# Side-chain preferences at an antibody interface with UPF0225 protein EBB59_09600

## The starting design

The starting design was an antibody Fv of 229 residues, modelled with both variable domains against the strands and adjoining loops of its target, the UPF0225 protein EBB59_09600 from Gammaproteobacteria. Every structure and binding outcome described here was computed rather than measured.

Target sequence: MKAETCPCDRARAYADCCGRLHAGAPAADAEALMRSRYSAYVLGAEDYLRASWHPSTRPQGPLLEALTRLKWLRLKVLAHRRCDDDHAEVEFVARYLDNGRHRQLRENSRFRREAGRWYYVDGDIG

Starting design: VH: QVQLVQSGAEVKKPGASVKVSCKASGYTFTDFKIHWVRQAPGQGLEWMGRIRSSNGNTKYAPRLQDRVTMTRDTSTSTVYMELSSLRSEDTAVYYCARSDNGGMGYWGQGTTVTVSS VL: DVVMTQSPLSLPVTLGQPASISCKSSQSLLNPLPLNVLNWFQQRPGQSPRRLIYWASNRDSGVPDRFSGSGSGTDFTLKISRVEAEDVGVYYCMQSFQLPSTFGQGTRLEIK

In silico complex, binder last:
Amino acid sequence: MKAETCPCDRARAYADCCGRLHAGAPAADAEALMRSRYSAYVLGAEDYLRASWHPSTRPQGPLLEALTRLKWLRLKVLAHRRCDDDHAEVEFVARYLDNGRHRQLRENSRFRREAGRWYYVDGDIG
Amino acid sequence: QVQLVQSGAEVKKPGASVKVSCKASGYTFTDFKIHWVRQAPGQGLEWMGRIRSSNGNTKYAPRLQDRVTMTRDTSTSTVYMELSSLRSEDTAVYYCARSDNGGMGYWGQGTTVTVSS
Amino acid sequence: DVVMTQSPLSLPVTLGQPASISCKSSQSLLNPLPLNVLNWFQQRPGQSPRRLIYWASNRDSGVPDRFSGSGSGTDFTLKISRVEAEDVGVYYCMQSFQLPSTFGQGTRLEIK
Repeated sequence: MKAETCPCDRARAYADCCGRLHAGAPAADAEALMRSRYSAYVLGAEDYLRASWHPSTRPQGPLLEALTRLKWLRLKVLAHRRCDDDHAEVEFVARYLDNGRHRQLRENSRFRREAGRWYYVDGDIG
Repeated sequence: QVQLVQSGAEVKKPGASVKVSCKASGYTFTDFKIHWVRQAPGQGLEWMGRIRSSNGNTKYAPRLQDRVTMTRDTSTSTVYMELSSLRSEDTAVYYCARSDNGGMGYWGQGTTVTVSS
Repeated sequence: DVVMTQSPLSLPVTLGQPASISCKSSQSLLNPLPLNVLNWFQQRPGQSPRRLIYWASNRDSGVPDRFSGSGSGTDFTLKISRVEAEDVGVYYCMQSFQLPSTFGQGTRLEIK
């Protein structure tokens, strides 16, 4: 059997990387959460995306239904800044195909830790 | 608390240049982009461009790209917008705005630039 | 460039009544998060613009809950459930899905 690589980091097995977080382990920091959310986008794990999204900013309704024509290619983490024990920012670029066109998503994402777990809040897109 | 404070009003003749400043405070200056938006009298809003404060990288509206220059000074947390070869249609209020959530969450007070022929 | 089209351009409203403003984009504003990268701004007479709504439906901090945004893809709506005197001004939608960012023409809201 082939061990699957993690979508967020091709040097690591999924089971030893984002797979732990998808199975319920809390992220150690905001970067680990951001990487696990990227892997969830790649794998179609909508329940994980919703659960890790802070309730104050979580979109209503289905998340991934509209994205069936997207293919994620690559994640690059550009920076990780811990603002304090419960607030952090992670800047990234993710490249994807949209109907065969190369596109990128760049965001400086904001994260908050509540009750020992990190959540995605929002971010500056572009 | 986030604030953007712009330089004062300017009166210019056609063909001159104007440089408007926007001083940021209340946040980490290098973490965000600054946009410039202008509004001619009685008209709507026109995006002019934006600068990424961390590295100075710019994008300009195509119709202005040969006349606009944006720069920043990280030591003073200040962004500058310079518009050259001024024409009467450049008479407008010029706003700086900080990016946030894919938009412009915080705005300067505006700087009136009047170009009189 | 993404063209943003607002309607109506002039909106007289009786105080206390609802108001609705439409914004249509020439292409989808939905990104892969997925989020609609569509903002609503209010500009009161003589003031700087103020953001009301981001991501099509999220109220900005300090914005009264009588303002709401909805829509997805290319069709978006700003609603005011009960117009108050302080709501007089011009309302703009703006996309930042791709550069250049572009605004709608504006909708002037007046009390009749």

Residues are numbered sequentially along each chain, without an antibody numbering scheme. Antibody residues are marked heavy-chain or light-chain, and all others belong to the target.

The heavy chain met a largely charged surface. Heavy-chain Asp31, Lys33 and Asp100 formed salt bridges with target Arg81, Asp124 and Arg110, respectively, while heavy-chain Arg52, Ser99 and Asn101 made hydrogen bonds along the target's C-terminal stretch. The light chain's contacts were mostly nonpolar. Light-chain Pro32, Leu33, Pro34 and Leu35, all in CDR-L1, lay against a patch of aromatic residues and leucines, and light-chain Trp55 rested on target Asp122 and Ile125.

## CDR-L1 and the contacts along the target's C-terminus

For the variant with isoleucine in place of light-chain Pro34, the predicted affinity declined sharply. The proline had rested against target Leu63 and Leu67, whereas the variant could not be placed reliably on the target. Isoleucine would ordinarily suit such neighbours, so its branched bulk or a change in loop shape may have been responsible.

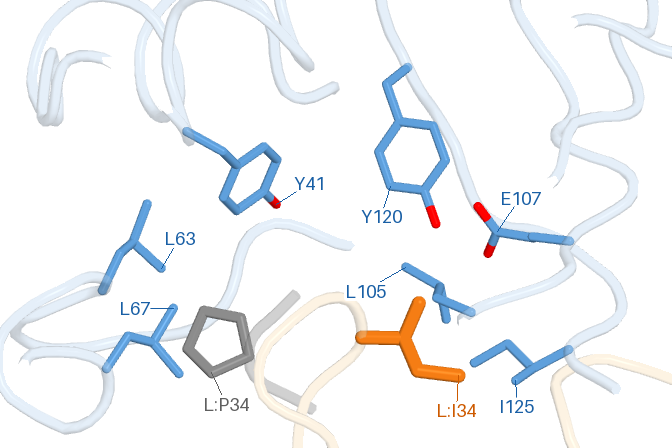
Isoleucine (orange) in place of light-chain Pro34 (gray), laid onto the earlier pose, with target residues including Leu63 and Leu67 in blue. In every panel, a dashed line is a polar contact in that particular model; the text goes by what most predictions agree on, which may be fewer bonds.

Next to the current lead, still the starting design, the variant with tryptophan in place of heavy-chain Arg52 was predicted to bind far worse. The arginine had lain against target Arg106, despite their like charges, and hydrogen-bonded to the backbone of Gly126. The variant gave no dependable pose, suggesting that arginine's reach and polar tip mattered more than any relief from repulsion.

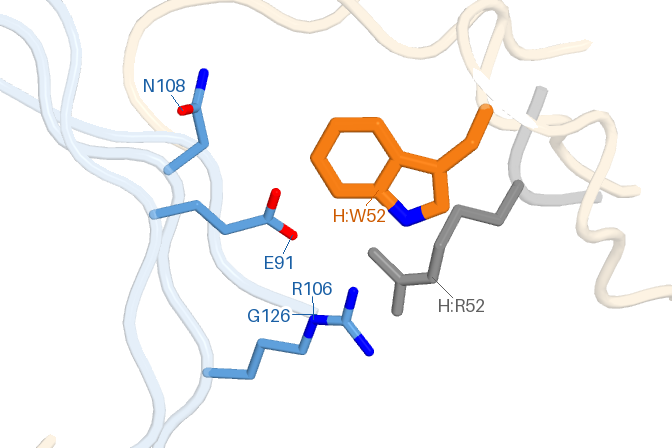
Tryptophan in place of heavy-chain Arg52, with target Glu91, Arg106, Asn108 and Gly126.

Taken together, arginine in place of heavy-chain Asn101, phenylalanine in place of light-chain Leu30 and tryptophan in place of light-chain Tyr54 appeared to disfavor modelled binding. The asparagine's hydrogen bonds to target Arg110, Asp122 and Gly123 gave way to arginine contacts with Ser56 and Thr57. The phenylalanine reached Leu67 and Leu70, and the tryptophan met Pro59, where their predecessors had only grazed the target. However, the pose shifted and the salt bridge to Arg81 disappeared. The added packing may not have repaid these polar losses, although no single swap could be blamed.

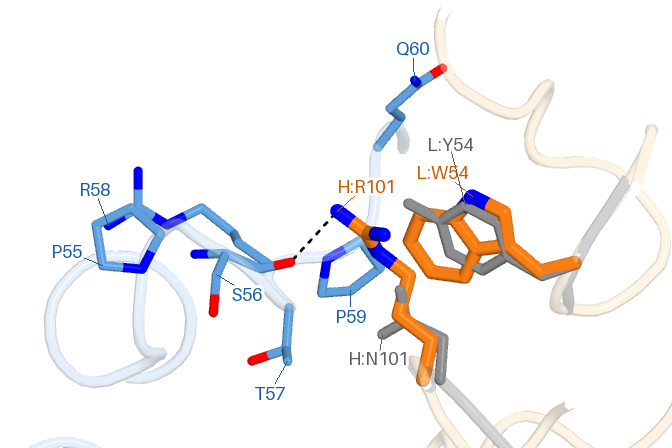
Arginine in place of heavy-chain Asn101 and tryptophan in place of light-chain Tyr54, with target Pro55 to Gln60 and the old binder laid onto the new pose.

## CDR-H1 and the target's strands

With tryptophan in place of heavy-chain Asp31, predicted binding improved over the current lead. The aspartate had paired with target Arg81 but also sat near the negative charge of Glu89. Tryptophan lay against both residues and Cys83. Broader packing without that repulsion plausibly outweighed the loss of the salt bridge and of a backbone hydrogen bond between heavy-chain Asn101 and target Gly123. This variant became the current lead.

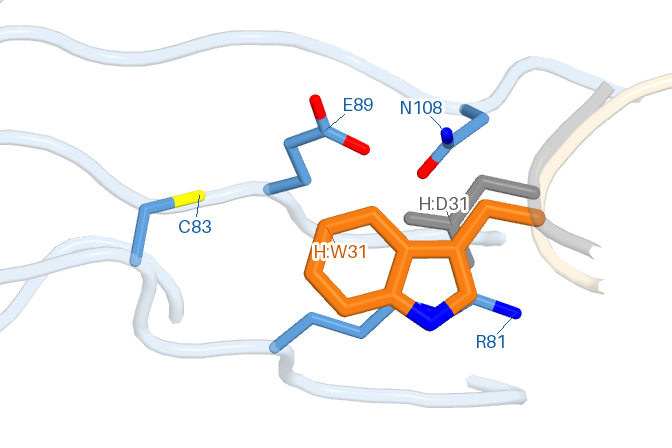
Tryptophan in place of heavy-chain Asp31, with target Arg81, Cys83 and Glu89.

## CDR-H2, CDR-H3 and the light-chain loops

Tyrosine in place of heavy-chain Arg52, histidine in place of heavy-chain Asn101 and leucine in place of light-chain Pro34, set against the current lead, gave far weaker predicted binding. In the lead, the arginine now also formed a salt bridge with target Glu91, the asparagine bonded to Asp122 and Gly123, and the proline met Leu63 and Leu67. No trustworthy pose emerged to show what became of these contacts, but the arginine and proline positions had each already proved sensitive.

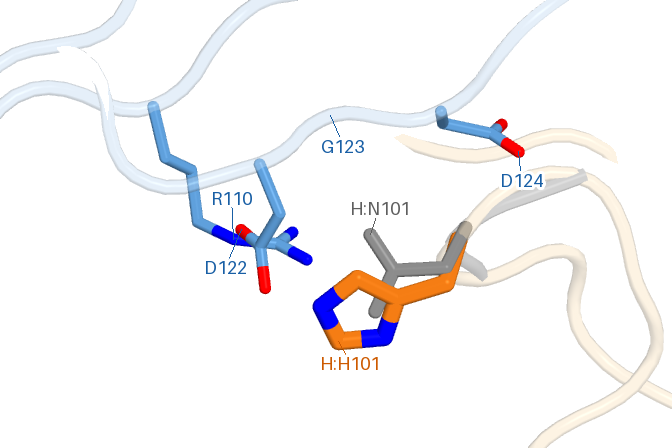
Histidine in place of heavy-chain Asn101, laid onto the earlier pose, with target Arg110 and Asp122 to Asp124.

For the variant with glutamine in place of heavy-chain Arg52, the computed affinity fell steeply. Its placement on the target was again uncertain. Glutamine can donate hydrogen bonds, but it is shorter than arginine and cannot form a salt bridge with Glu91, so polarity alone seemed insufficient here.

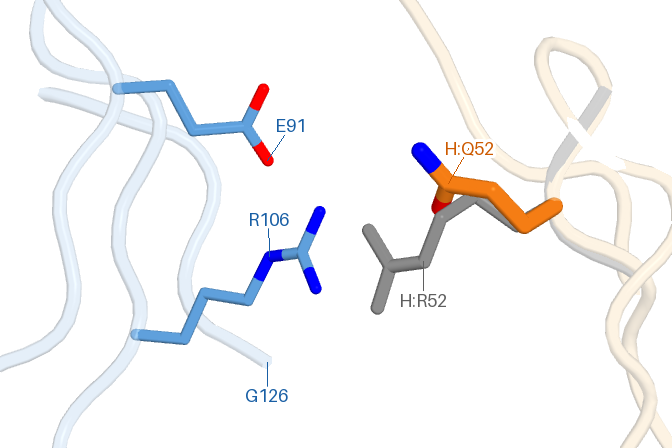
Glutamine in place of heavy-chain Arg52, laid onto the earlier pose, with target Glu91, Arg106 and Gly126.

Next to the current lead, a variant with phenylalanine in place of heavy-chain Arg52, valine in place of heavy-chain Asn101 and tyrosine in place of light-chain Leu33 was expected to bind much worse. The heavy-chain swaps removed the polar groups that had engaged target Glu91 and Asp122, and the tyrosine enlarged a residue seated against Tyr41 and Leu105. No reliable complex was obtained. Losing the arginine might have been enough, but the effects could not be separated.

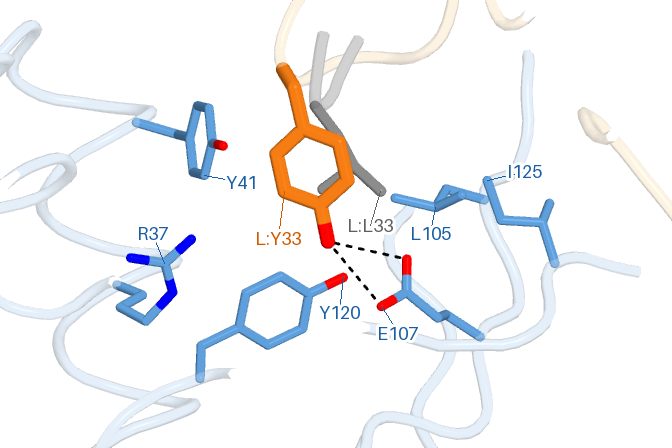
Tyrosine in place of light-chain Leu33, with target Tyr41, Leu105 and Glu107.

Taken on its own, tryptophan in place of light-chain Leu35 appeared strongly to disfavor predicted binding. The leucine had rested on target Trp53. Tryptophan kept that partner and added Tyr120, and further packing appeared elsewhere. These gains did not explain the decline.

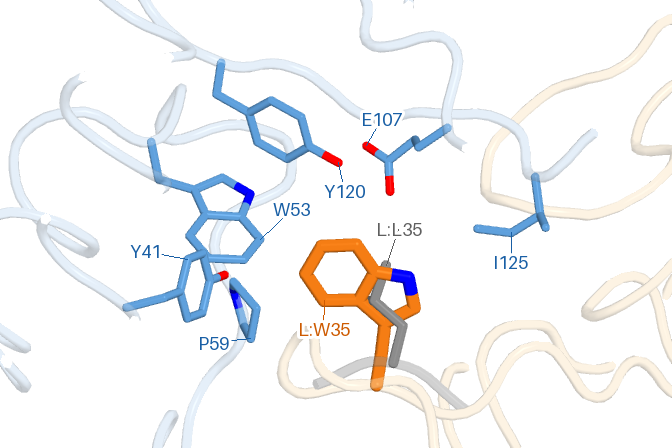
Tryptophan in place of light-chain Leu35, with target Trp53, Pro59 and Tyr120.

With alanine in place of heavy-chain Asn101, glycine in place of light-chain Pro34 and leucine in place of light-chain Ser101, modelled binding improved over the current lead. Alanine gave up the asparagine's side-chain bonds but held target Asp122 through its backbone. Glycine only brushed Leu63 and Leu67, and neither the serine nor the leucine replacing it had a consistent target partner. Meanwhile, heavy-chain Trp31 gained contacts with Ala88 and Arg110. The smaller residues may have let the antibody settle more closely, though no swap was isolated. All three were carried forward.

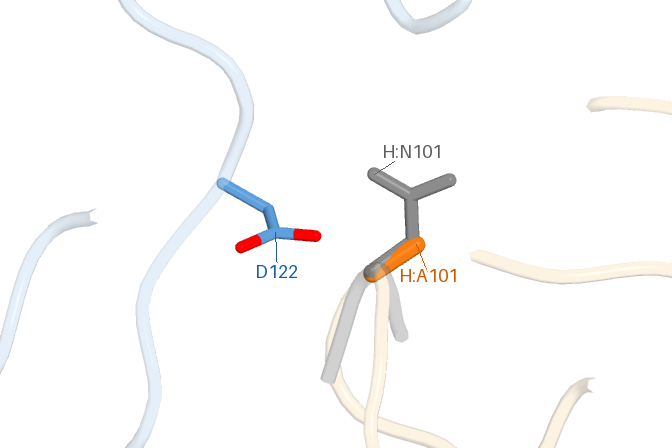
Alanine in place of heavy-chain Asn101, with target Asp122 and the old binder laid onto the new pose.

## The charged strands and the aromatic patch

Aspartate in place of heavy-chain Trp31, compared with this new lead, gave weaker predicted binding. The tryptophan had spread across a surface including target Cys83, His87, Arg110 and Val121, with hydrogen bonds to the backbones of Ala88 and Phe111. Aspartate recovered the Arg81 salt bridge but again lay near Glu89, and the bridges to Asp124 and Glu91 were lost. The reversal supported the inference that this site preferred packing to a negative charge.

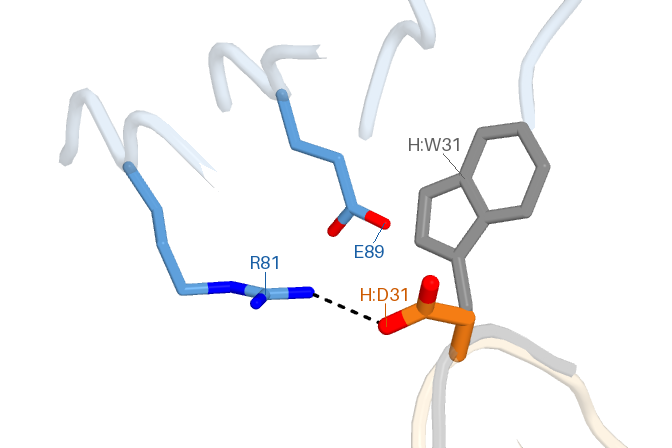
Aspartate in place of heavy-chain Trp31, with target Arg81 and Glu89 and the old binder laid onto the new pose.

For the variant with tyrosine in place of light-chain Pro32, the predicted affinity dropped greatly. Proline had nestled against target Trp72, Tyr96 and Leu105. Tyrosine exchanged Tyr96 for Phe92 and hydrogen-bonded to Glu107, while neighbouring light-chain Leu33 lost its hold on Trp72 and Leu105. The larger ring may have disturbed the seating of the loop.

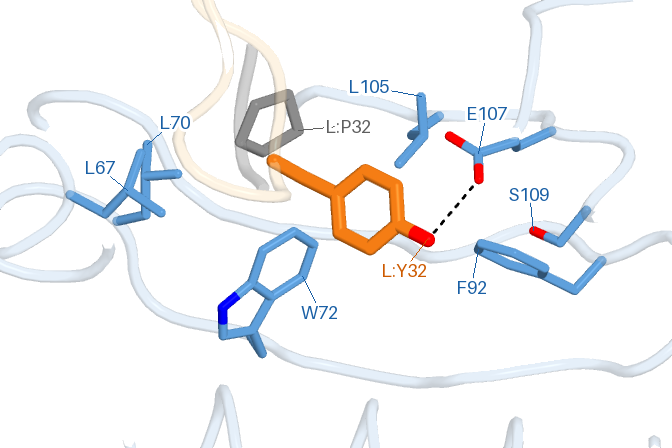
Tyrosine in place of light-chain Pro32, with target Trp72, Phe92, Leu105 and Glu107.

Next to the current lead, the variant with arginine in place of heavy-chain Ser99 was predicted to bind worse. Serine had hydrogen-bonded to target Asp124, whereas arginine, despite its complementary charge, merely skimmed Asp124 and Ile125. Heavy-chain Trp31 also lost its hydrogen bonds to the target backbone. Arginine was perhaps too long to engage an acid within reach of serine.

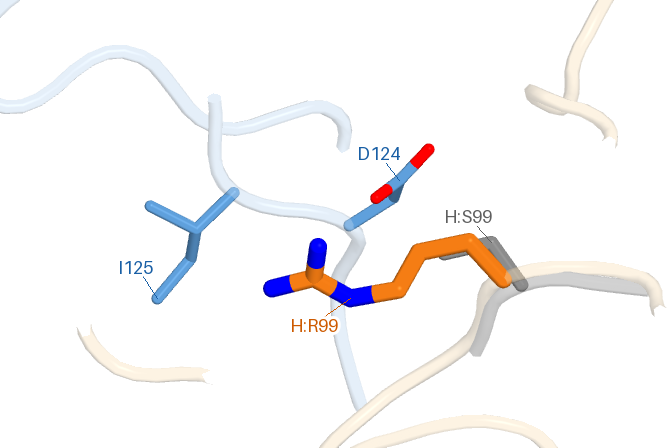
Arginine in place of heavy-chain Ser99, with target Asp124 and Ile125 and the old binder laid onto the new pose.

As a group, phenylalanine in place of heavy-chain Trp31, isoleucine in place of light-chain Pro32 and glutamate in place of light-chain Gln98 appeared to disfavor computed binding. Phenylalanine still covered target Cys83, His87 and Ala88 but lacked the tryptophan's hydrogen bonds and its contact with Arg110. Isoleucine added Leu70 to the proline's partners, and glutamate, like the glutamine, scarcely reached Ile125. Heavy-chain Lys33 traded its Asp124 salt bridge for a hydrogen bond to the Ile125 backbone. The decline could not be assigned to any one swap.

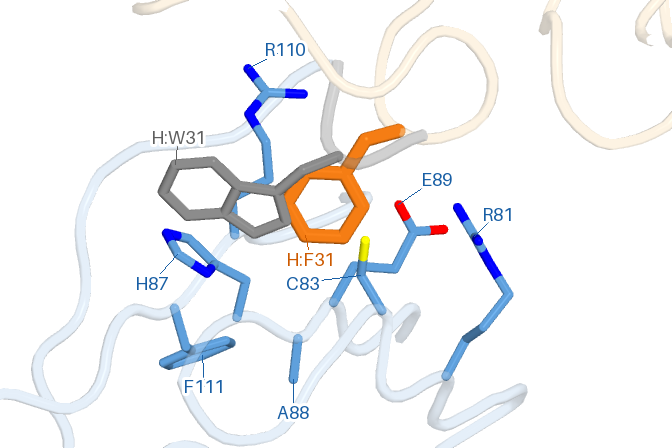
Phenylalanine in place of heavy-chain Trp31, with target Cys83, His87, Ala88 and Arg110.

With methionine in place of heavy-chain Trp31, predicted binding improved over the current lead. Methionine covered less of the target, lying against Cys83, His87, Glu89 and Arg110, but its backbone hydrogen-bonded to Arg110. Heavy-chain Thr30 gained a backbone bond to Arg81, and heavy-chain Lys33 made the same trade as in the preceding variant, so that trade alone did not decide either outcome. A flexible nonpolar side chain may have fitted this surface better than a rigid ring. The methionine was retained.

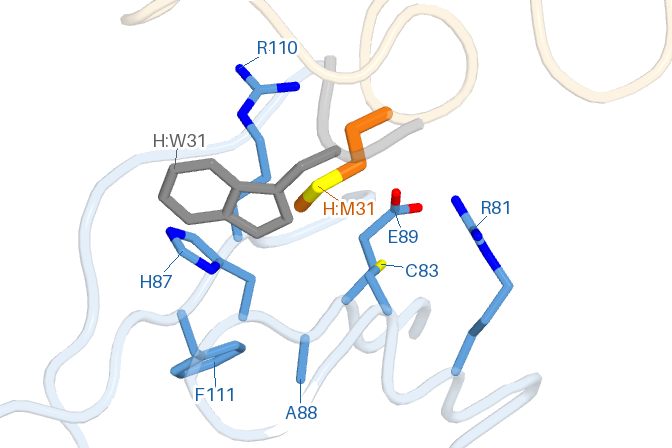
Methionine in place of heavy-chain Trp31, with target Cys83, His87, Glu89 and Arg110.

Tyrosine in place of heavy-chain Phe32, isoleucine in place of light-chain Pro32 and tyrosine in place of light-chain Leu33, weighed against the current lead, gave far weaker predicted binding. The heavy-chain ring stayed on target Arg110. Both light-chain positions kept their partners, with isoleucine adding Leu70 and tyrosine a hydrogen bond to Glu107, while light-chain Leu30 lost Leu67. The contacts did not account for so large a decline.

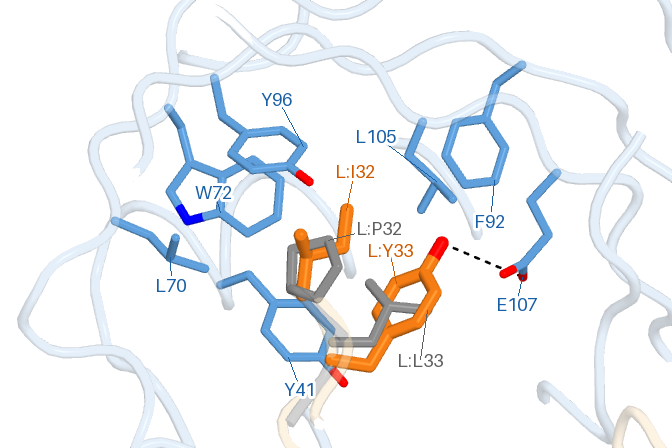
Tyrosine in place of light-chain Leu33 and isoleucine in place of light-chain Pro32, with target Tyr41, Leu70, Trp72 and Glu107.

## The interface as a whole

The best design overall carried methionine in place of heavy-chain Asp31, alanine in place of heavy-chain Asn101, glycine in place of light-chain Pro34 and leucine in place of light-chain Ser101. It was predicted to bind far better than the starting design, and its interface was modelled with confidence.

Final design: VH: QVQLVQSGAEVKKPGASVKVSCKASGYTFTMFKIHWVRQAPGQGLEWMGRIRSSNGNTKYAPRLQDRVTMTRDTSTSTVYMELSSLRSEDTAVYYCARSDAGGMGYWGQGTTVTVSS VL: DVVMTQSPLSLPVTLGQPASISCKSSQSLLNPLGLNVLNWFQQRPGQSPRRLIYWASNRDSGVPDRFSGSGSGTDFTLKISRVEAEDVGVYYCMQSFQLPLTFGQGTRLEIK

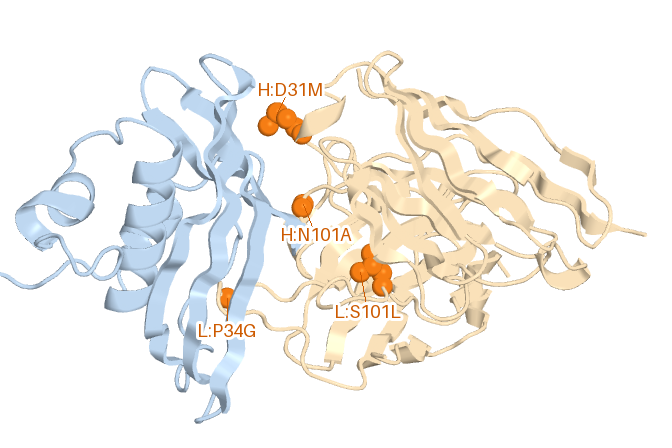
The final complex, with the target in pale blue, the antibody in pale orange and the side chains that differ from the start as orange spheres.

On the heavy chain, the predictions favored an uncharged, hydrophobic residue at position 31 against target Cys83, His87 and Arg110, with methionine ahead of tryptophan and tryptophan ahead of aspartate. They favored keeping heavy-chain Arg52 opposite Glu91, since every variant lacking it fared far worse, and a short hydrogen-bonding residue, heavy-chain Ser99, beside Asp124. Alanine sufficed at heavy-chain position 101, where the backbone engaged Asp122.

On the light chain, the predictions favored the moderately sized nonpolar side chains of light-chain Pro32, Leu33 and Leu35 against target Trp72, Tyr41 and Trp53, respectively. Glycine was accommodated at light-chain position 34, although it, heavy-chain Ala101 and light-chain Leu101 were supported only as a set. The choices to avoid were aromatic residues in CDR-L1 and bulky branched ones at light-chain position 34, some tested only in combination. Every variant containing one had weaker predicted binding, even when it gained contacts.